A nanobody against an HTH cro/C1-type domain-containing protein

The surface covered by the nanobody on this HTH cro/C1-type domain-containing protein consisted mainly of a helical face and a neighbouring β-strand near the C-terminus. CDR1 and CDR2 lay against the helix, while CDR3 reached across it and paired with the strand. All structures and binding effects described here were computed, and none was measured.

Target sequence, possibly one domain of the protein: MENKHIGSNFDDFLAEEALLEDAMATAMKRVIAWQIEQEMKAQKLSKTAMATKMHTSRAALNRLLDATDTSLTLTTLASAAAALGKRVRVELVV

Starting nanobody: QVQLQESGGGLVQPGGSLRLSCAASGSVSGIGLNGWYRQDPGKGRELVALIDMFGIIEYAGSVKGRFTISRDNAKNTVYLEMSSLKPEDTAVYYCNALQVLSGLNLKLFWGQGTQVTVSS

Here is the predicted structure of the unmutated complex.
């Protein structure tokens, strides 16, 4: 497959896979995870209630919100946003 | 809108130093992540350095120990101090900024790039 010959840049990165592990993806995931926690606080939503809405465990939610966790995926973040009634939206502006 | 303006690129001899600046203007509140990238013709953009709103910094292995990213919030400017430059550092350098907005909305802005050429 030669369409990835140029390597992963972050535009293609966001469009292609939530499982990319480079430093940019990790940093963006930290920022998004922080936003999710702020939104949980704004909605007065406990971690237990949030985990229930996500059909996951409280331990898994804690890992999602942990800034040092490198296993976080955009798919998991999107699921968390949906539980809050939101969508993660990233707009690319020149 | 956020506009990013890069400066400080140029021609430098191997072993030399350059300081790149990325000045943000416009509606600059809420910038949560800043980065420097570089690109050779025919290749994808390569991450060089990142600094986030929490103070976490990452460098590409190829520049670690030689490059330093920093942010001056008063000037809304991010810097890349490049030292011990090598011919393989030759590239167009781009900065970007991720603006954090309410409701899980983010906007990613790019500069237009500045050429760095390391050549004897």
């Amino acid at each position: 497959m030669e369409n990835k010959h140029i390597g992963s840049n972050f535009d293609d990165f966001l469009a292609e896979e939530a499982l990319l592990e480079d430093a940019m993806a990790t940093a963006m995931k930290r920022v998004i995870a922080w936003q999710i926690e702020q939104e949980m606080k704004a909605q007065k939503l406990s971690k237990t209630a949030m985990a229930t809405k996500m059909h996951t465990s409280r331990a898994a939610l804690n890992r999602l919100l942990d800034a040092t966790d490198t296993s976080l995926t955009l798919t998991t973040l999107a699921s968390a946003a949906a539980a809050l009634g939101k969508r993660v939206r990233v707009e690319l502006v020149v | 809108q956020v506009q990013l303006q890069e400066s400080g690129g140029g021609l430098v001899q191997p072993g030399g130093s350059l300081r790149l600046s990325c000045a943000a203007s416009g509606s600059v509140s809420g910038i949560g992540l800043n980065g420097w990238y570089r690109q050779d013709p025919g290749k994808g953009r390569e991450l060089v350095a990142l600094i986030d709103m929490f103070g976490i910094i990452e460098y590409a292995g190829s520049v670690k120990g030689r490059f330093t990213i920093s942010r001056d919030n008063a000037k809304n400017t991010v810097y890349l101090e490049m030292s011990s430059l090598k011919p393989e550092d030759t590239a167009v350098y781009y900065c970007n900024a991720l603006q954090v907005l309410s409701g899980l909305n983010l906007k990613l802005f790019w500069g237009q790039g500045t050429q760095v050429t390391v050549s004897s």

Numbering runs sequentially along each chain and follows no antibody scheme. Every swap was in the nanobody, and each variant was built on and compared with the reference, the best design up to that point.

1. I56Q/L106R changed a CDR2 isoleucine resting on target R30 and a CDR3 leucine that touched target I32 and V90 while pairing with the backbone of R89 and E91. The predicted affinity trailed that of the reference. Q56 only grazed R30. R106 kept the pairing and added hydrogen bonds to target Q35 and R89, but left V90. The new bonds may not have repaid the cost of putting a long, charged side chain on a partly nonpolar patch.

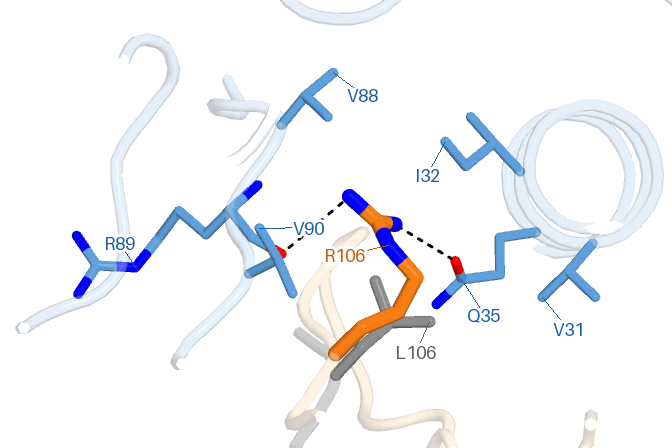
L106R near target I32, Q35, R89 and V90, with the old side chain gray, the new one orange and target residues blue. In every panel, a dashed line is a polar contact in that particular model; the text counts only contacts that most of the models share.

2. L98Y/L101R replaced CDR3 leucines, the first touching target M28 and the second hydrogen-bonding through its backbone to target Q35. With these swaps, the complex was predicted to be far less stable. No reliable binding mode emerged, so there were no contacts to interpret. Tyrosine might have been too bulky beside M28, though the arginine could equally have been responsible.

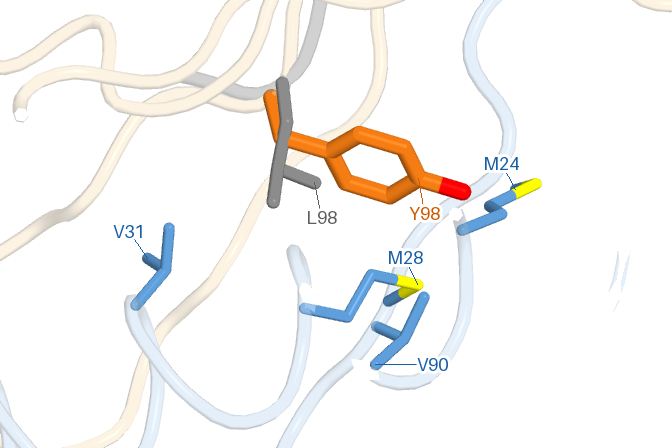
L98Y with target M24, M28, V31 and V90.

3. D52Q/F54L altered CDR2, where D52 formed a salt bridge with target R30 and F54 lay against R30 and W34. The modelled effect was to reduce binding. Q52 touched target A27 in place of the salt bridge, L54 scarcely reached W34, and the nanobody's L50 lost target A23. Removing both the counter-charge and the flat ring probably loosened the grip around R30.

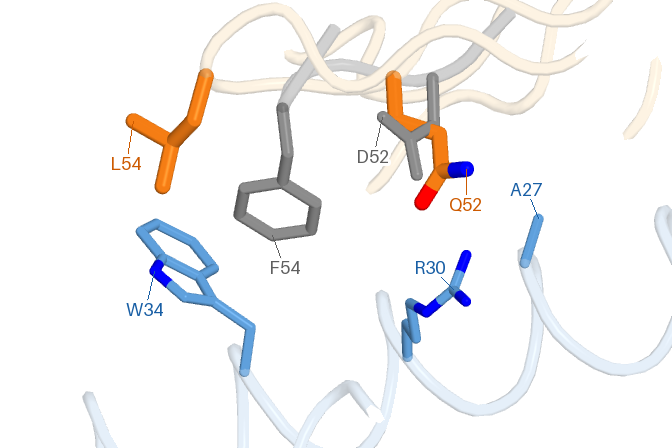
D52Q and F54L beside target A27, R30 and W34.

4. L50F/L108I involved a CDR2 leucine on target A23 and M24 and a CDR3 leucine that touched target L92 and paired with the backbone of E91 and V93. The computed affinity roughly equalled that of the reference, which was retained. F50 extended to target L20 and A27, and I108 preserved the old contacts. Nanobody L47 gained target M24, while L101 lost its bond to Q35. Both sites apparently accepted another sizeable hydrophobic residue.

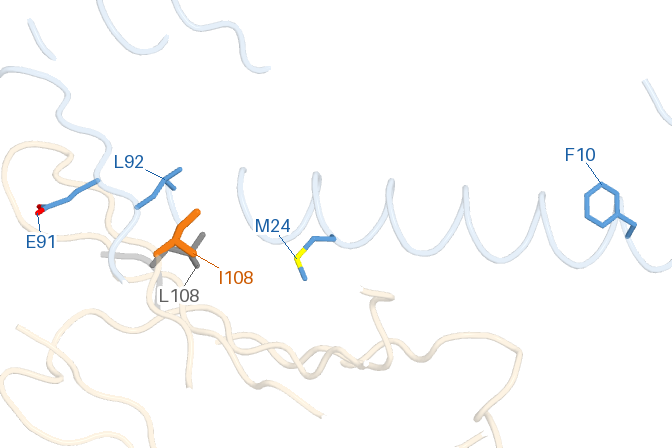
L108I among target F10, M24, E91 and L92.

5. I56Y/L108S exchanged the isoleucine on target R30 and the leucine on target L92. The resulting complex was expected to be less stable. Y56 still lay against R30, and S108 kept the backbone pairing but no longer reached L92. That lost hydrophobic contact was the likelier cause, suggesting that the side chain mattered as well as the strand's hydrogen bonds.

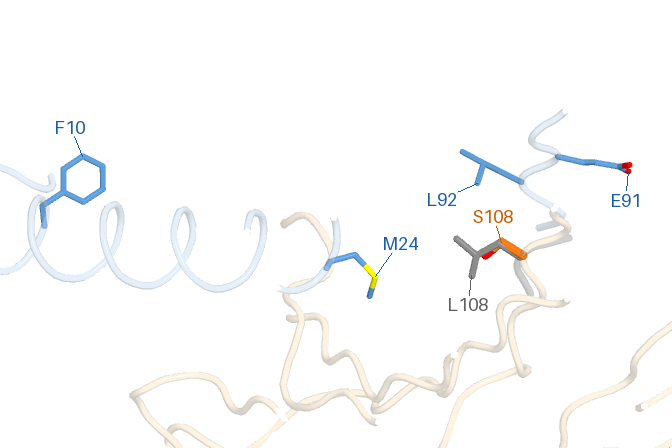
L108S with target F10, M24, E91 and L92.

6. L101I/L106N changed the CDR3 leucine whose backbone bonded to target Q35 and the one covering target I32 and V90. The variant improved predicted binding and became the reference. I101 made only marginal contact with Q35, but N106 hydrogen-bonded to it and to the R89 backbone, keeping both the strand pairing and V90. The backbone of nanobody N105 also bonded to Q35. Asparagine may have supplied the bonds seen with arginine without its bulk or charge, although its contribution was not isolated.

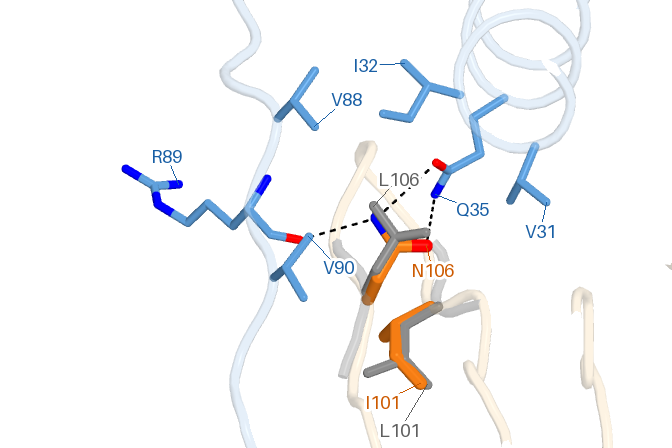
L106N and L101I around target I32, Q35, R89 and V90.

7. L50H/F109P replaced the CDR2 leucine on target A23 and M24 and the CDR3 phenylalanine on target V93. Predicted affinity fell far below that of the reference. The complex could not be modelled with confidence. Histidine would have brought polarity to a nonpolar stretch of helix, and proline might have distorted the end of the paired strand.

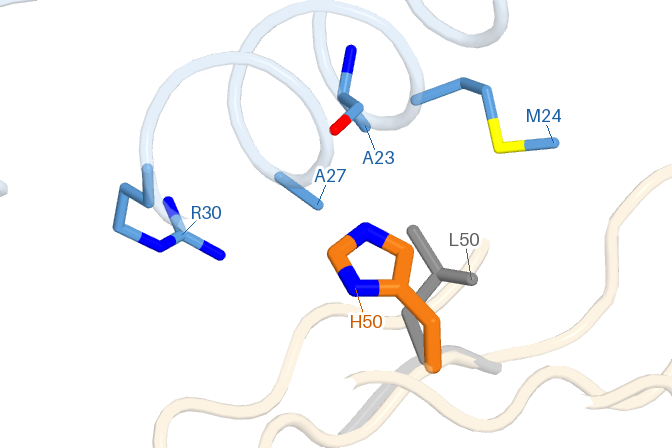
L50H laid onto the earlier design's pose, with target A23, M24, A27 and R30.

8. I56Y/L104E altered the isoleucine on target R30 and a CDR3 leucine that nestled among target Q35, I36, A81 and K86 and paired with the R89 backbone. The complex was computed to be much less stable. E104 held no consistent contact, and Y56 only brushed R30. Nanobody F54 lost R30 and N105 lost its bond to Q35, despite new contacts from L50 and V100. A carboxylate was probably too costly to bury in the leucine's largely nonpolar pocket.

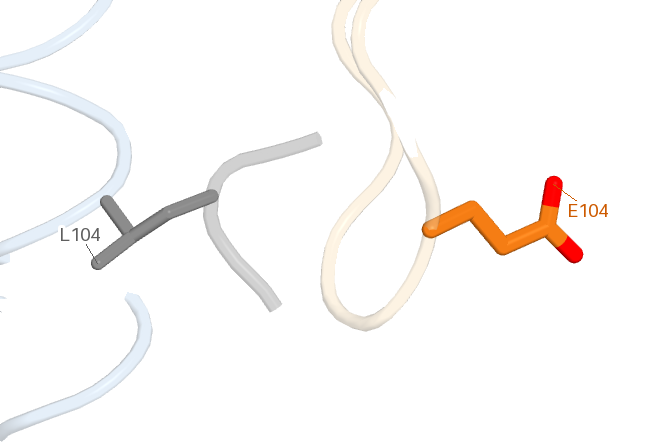
L104E, with the old binder laid onto the new pose and no target residue near enough to draw.

9. L104A/K107M shortened the same leucine and replaced a CDR3 lysine lying along target E91 and V93. The predicted result was a large reduction in binding. No dependable pose was found. Alanine would have left the pocket by I36 and A81 mostly empty, consistent with a need for nonpolar bulk there, but losing the positive charge beside E91 could also have contributed.

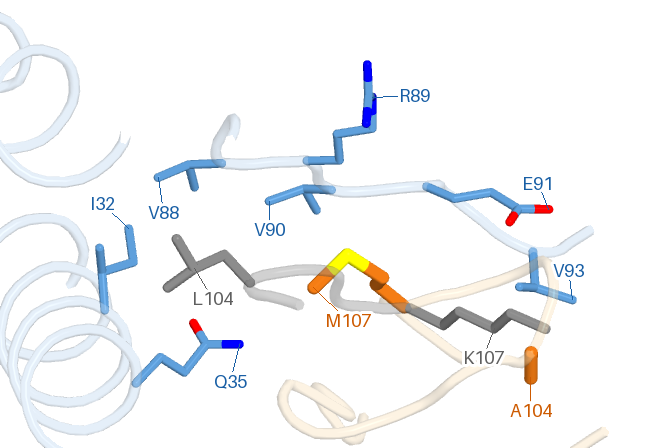
L104A and K107M laid onto the earlier design's pose, with target Q35, V88, R89, E91 and V93.

10. F54Y/L108A added a hydroxyl to the CDR2 ring on target R30 and W34 and trimmed the CDR3 leucine on target L92. The expected affinity trailed that of the reference by a wide margin. The placement of the nanobody became uncertain. Alanine, like serine, was probably too short to reach L92, though the larger loss here left open a penalty from the tyrosine.

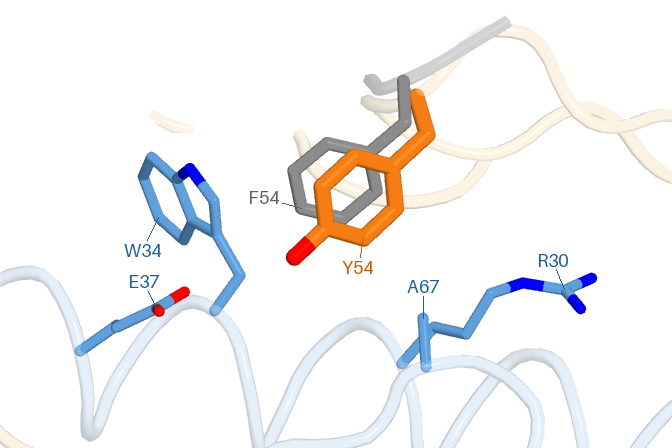
F54Y beside target R30, W34, E37 and A67.

11. G32A/M53I changed a CDR1 glycine that grazed target V31 and a CDR2 methionine on target W34. The modelled complex was about as stable as before, and neither swap was kept. A32 settled against V31, and I53 maintained contact with W34. Gains elsewhere, including nanobody Y37 on target L19, may have been offset as N105 lost its bond to Q35 and L108 left L92.

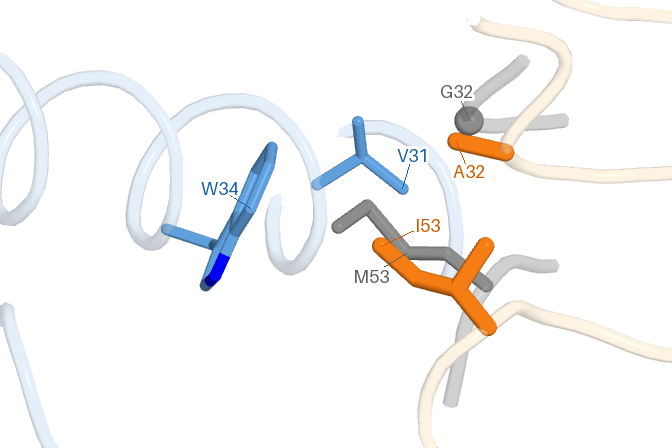
M53I and G32A with target V31 and W34.

12. L33F/I56Q replaced a CDR1 leucine, by then touching only target A27, and the CDR2 isoleucine on target R30. Binding was predicted to improve, and this variant became the reference. F33 spread across target M24, A27 and M28, Q56 stayed against R30, and nanobody L50 gained A27. The ring's broader cover of the methionine-rich helix was a plausible explanation, although the glutamine may have shared in the gain.

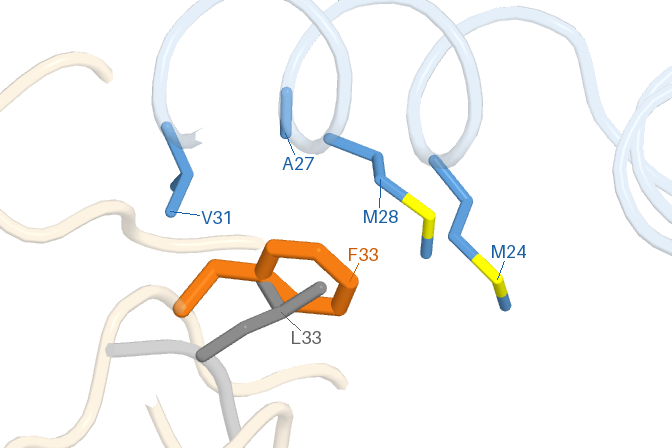
L33F with target M24, A27, M28 and V31.

13. G32N/N106P changed the glycine near target V31 and the asparagine that bonded to target Q35, touched V90 and paired with R89 and E91. The computed affinity was far lower than that of the reference. No trustworthy arrangement of the complex was obtained. Proline lacks the backbone NH used in strand pairing, which offered a likely reason, but asparagine might also have fitted poorly at 32.

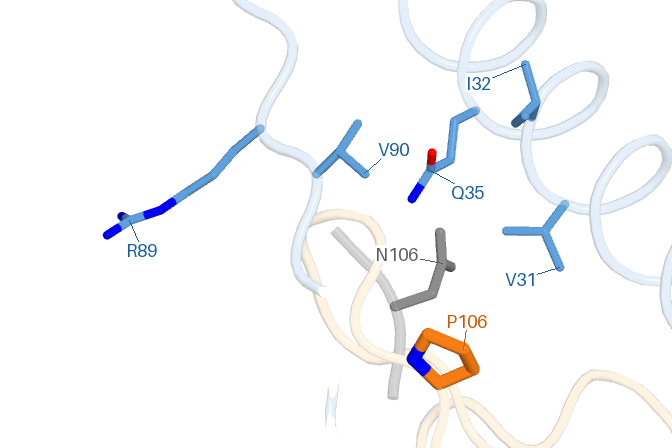
N106P with target I32, Q35, R89 and V90.

14. G32L/N106V put aliphatic side chains at the same sites, beside target V31 and between target Q35 and the strand. The complex was predicted to be far less stable. Its geometry again remained unresolved. Since leucine had been accommodated at 106, hydrophobicity there seemed an insufficient explanation. Crowding at 32 or valine's branching close to the backbone was more plausible.

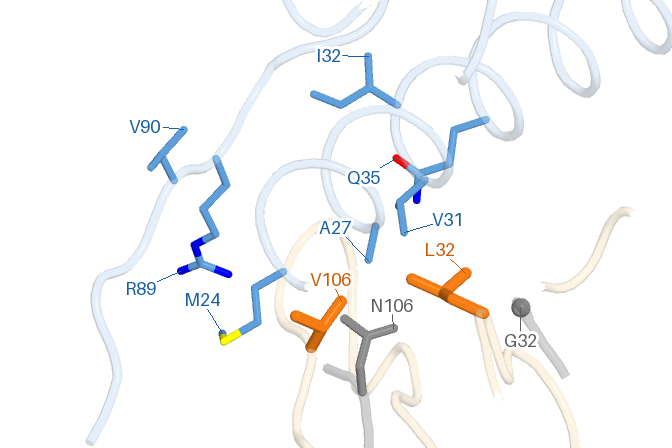
N106V and G32L among target A27, V31, Q35, R89 and V90.

15. I101T/N106S exchanged the isoleucine that skimmed target Q35 and the asparagine that bonded to it. The variant did essentially nothing to predicted binding, so the reference stood. T101 had no persistent contact, and S106 retained only the backbone pairing with target R89 and E91. The asparagine's extra bonds therefore looked dispensable, and a small polar residue that preserved the pairing seemed sufficient.

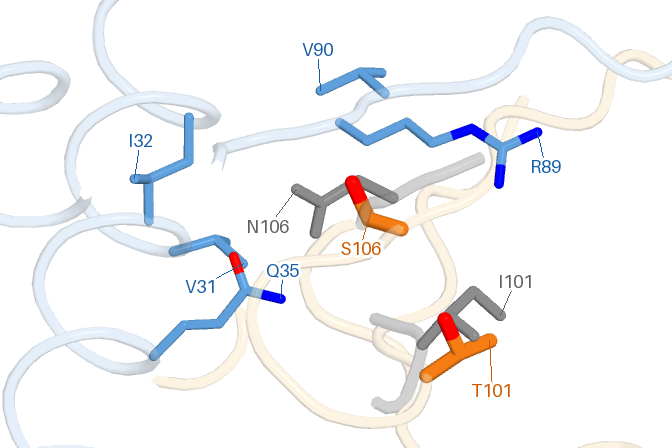
N106S and I101T near target I32, Q35, R89 and V90.

16. L50R/L108W replaced the CDR2 leucine on target M24 and A27 and the CDR3 leucine on target F13 and L92. The modelled affinity lagged far behind that of the reference. R50 left its nonpolar patch for target T26 and a hydrogen bond to the A23 backbone. W108 kept L92 and the pairing but traded F13 for M24, while nanobody F33 lost M24 and N105 lost its bond to Q35. Both misplaced charge and excess bulk may have disturbed the helix contact.

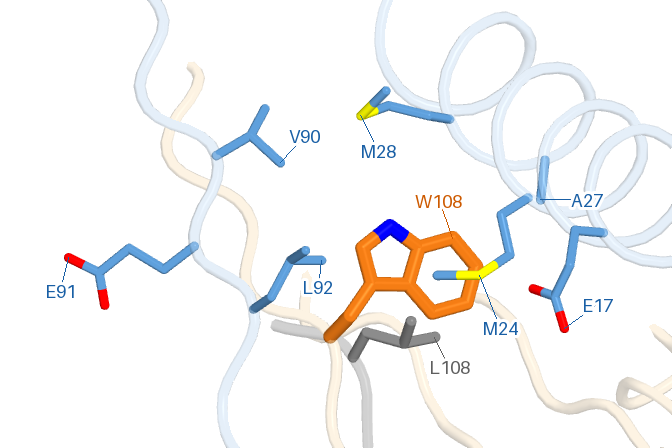
L108W among target M24, M28, E91 and L92.

17. V100A/I101L shortened a CDR3 valine on target Q35 and restored the original leucine in place of the isoleucine grazing that residue. The complex was expected to be more stable, and the variant became the reference. A100 still touched Q35 and L101 regained its backbone hydrogen bond to it, although nanobody N105 lost contact with target R89. Removing adjacent β-branched side chains may have let the loop settle more comfortably.

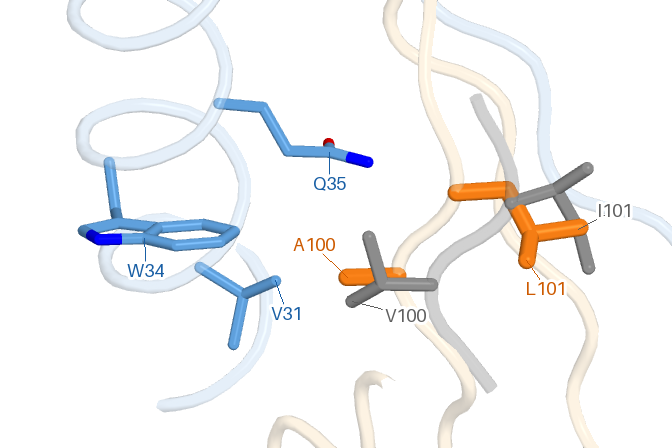
V100A and I101L beside target V31, W34 and Q35.

18. L50Q/F54K changed the CDR2 leucine on target M24 and A27 and the phenylalanine on target R30, W34 and A67. The computed effect was a sharp reduction in binding. The nanobody shifted, with K54 forming a salt bridge to target E37 and Q50 only just reaching R30. Nanobody F33 slid from M24 and M28 to R30 and V31. The new ion pair apparently could not replace the lost nonpolar contacts.

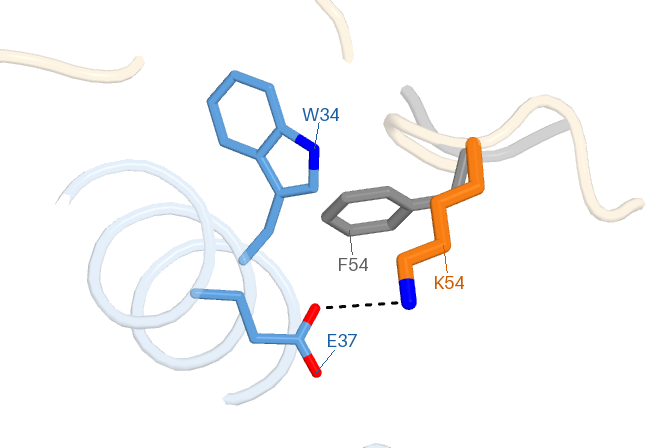
F54K with target W34 and E37, the old binder laid onto the new pose.

The best design overall was variant 17, which carried L33F/I56Q/V100A/L106N relative to the start. Its predicted binding was far better than the starting nanobody's, and its interface was modelled with confidence.

Final nanobody: QVQLQESGGGLVQPGGSLRLSCAASGSVSGIGFNGWYRQDPGKGRELVALIDMFGQIEYAGSVKGRFTISRDNAKNTVYLEMSSLKPEDTAVYYCNALQALSGLNNKLFWGQGTQVTVSS

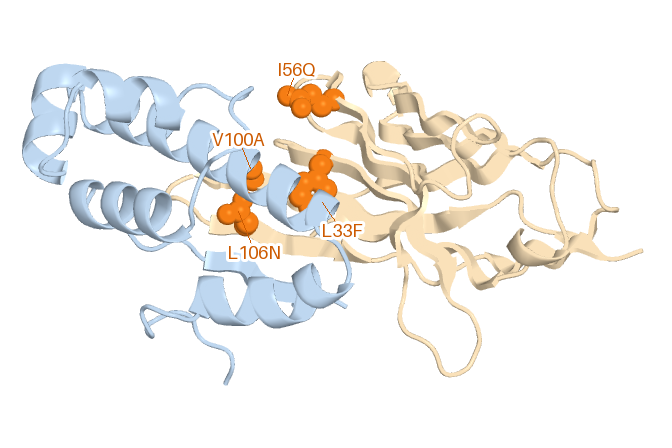
The whole final complex, with the target pale blue, the nanobody pale orange and the side chains that differ from the start as orange spheres.

The predictions favored a binder that combined strand pairing with nonpolar cover of the helix, though the paired swaps left individual contributions uncertain. In CDR3, the backbones of 104, 106 and 108 paired with target R89, E91 and V93. The preferred side chains were leucine at 104 for the pocket by target I36 and A81, leucine or isoleucine at 108 against L92, and asparagine or serine at 106. Alanine at 100 with leucine at 101 suited target Q35.

Along the helix, the models favored phenylalanine at nanobody position 33, leucine at 98 and leucine or phenylalanine at 50, together covering target M24, A27 and M28. Target R30 was well served by the nanobody's D52 salt bridge, the F54 ring that also met W34, and a hydrogen bond from Q56. The predictions argued against polar or charged residues at 50, charge at 54 or 104, side chains too small at 104 or 108, tryptophan at 108, residues larger than alanine at 32, and proline in or beside the paired strand.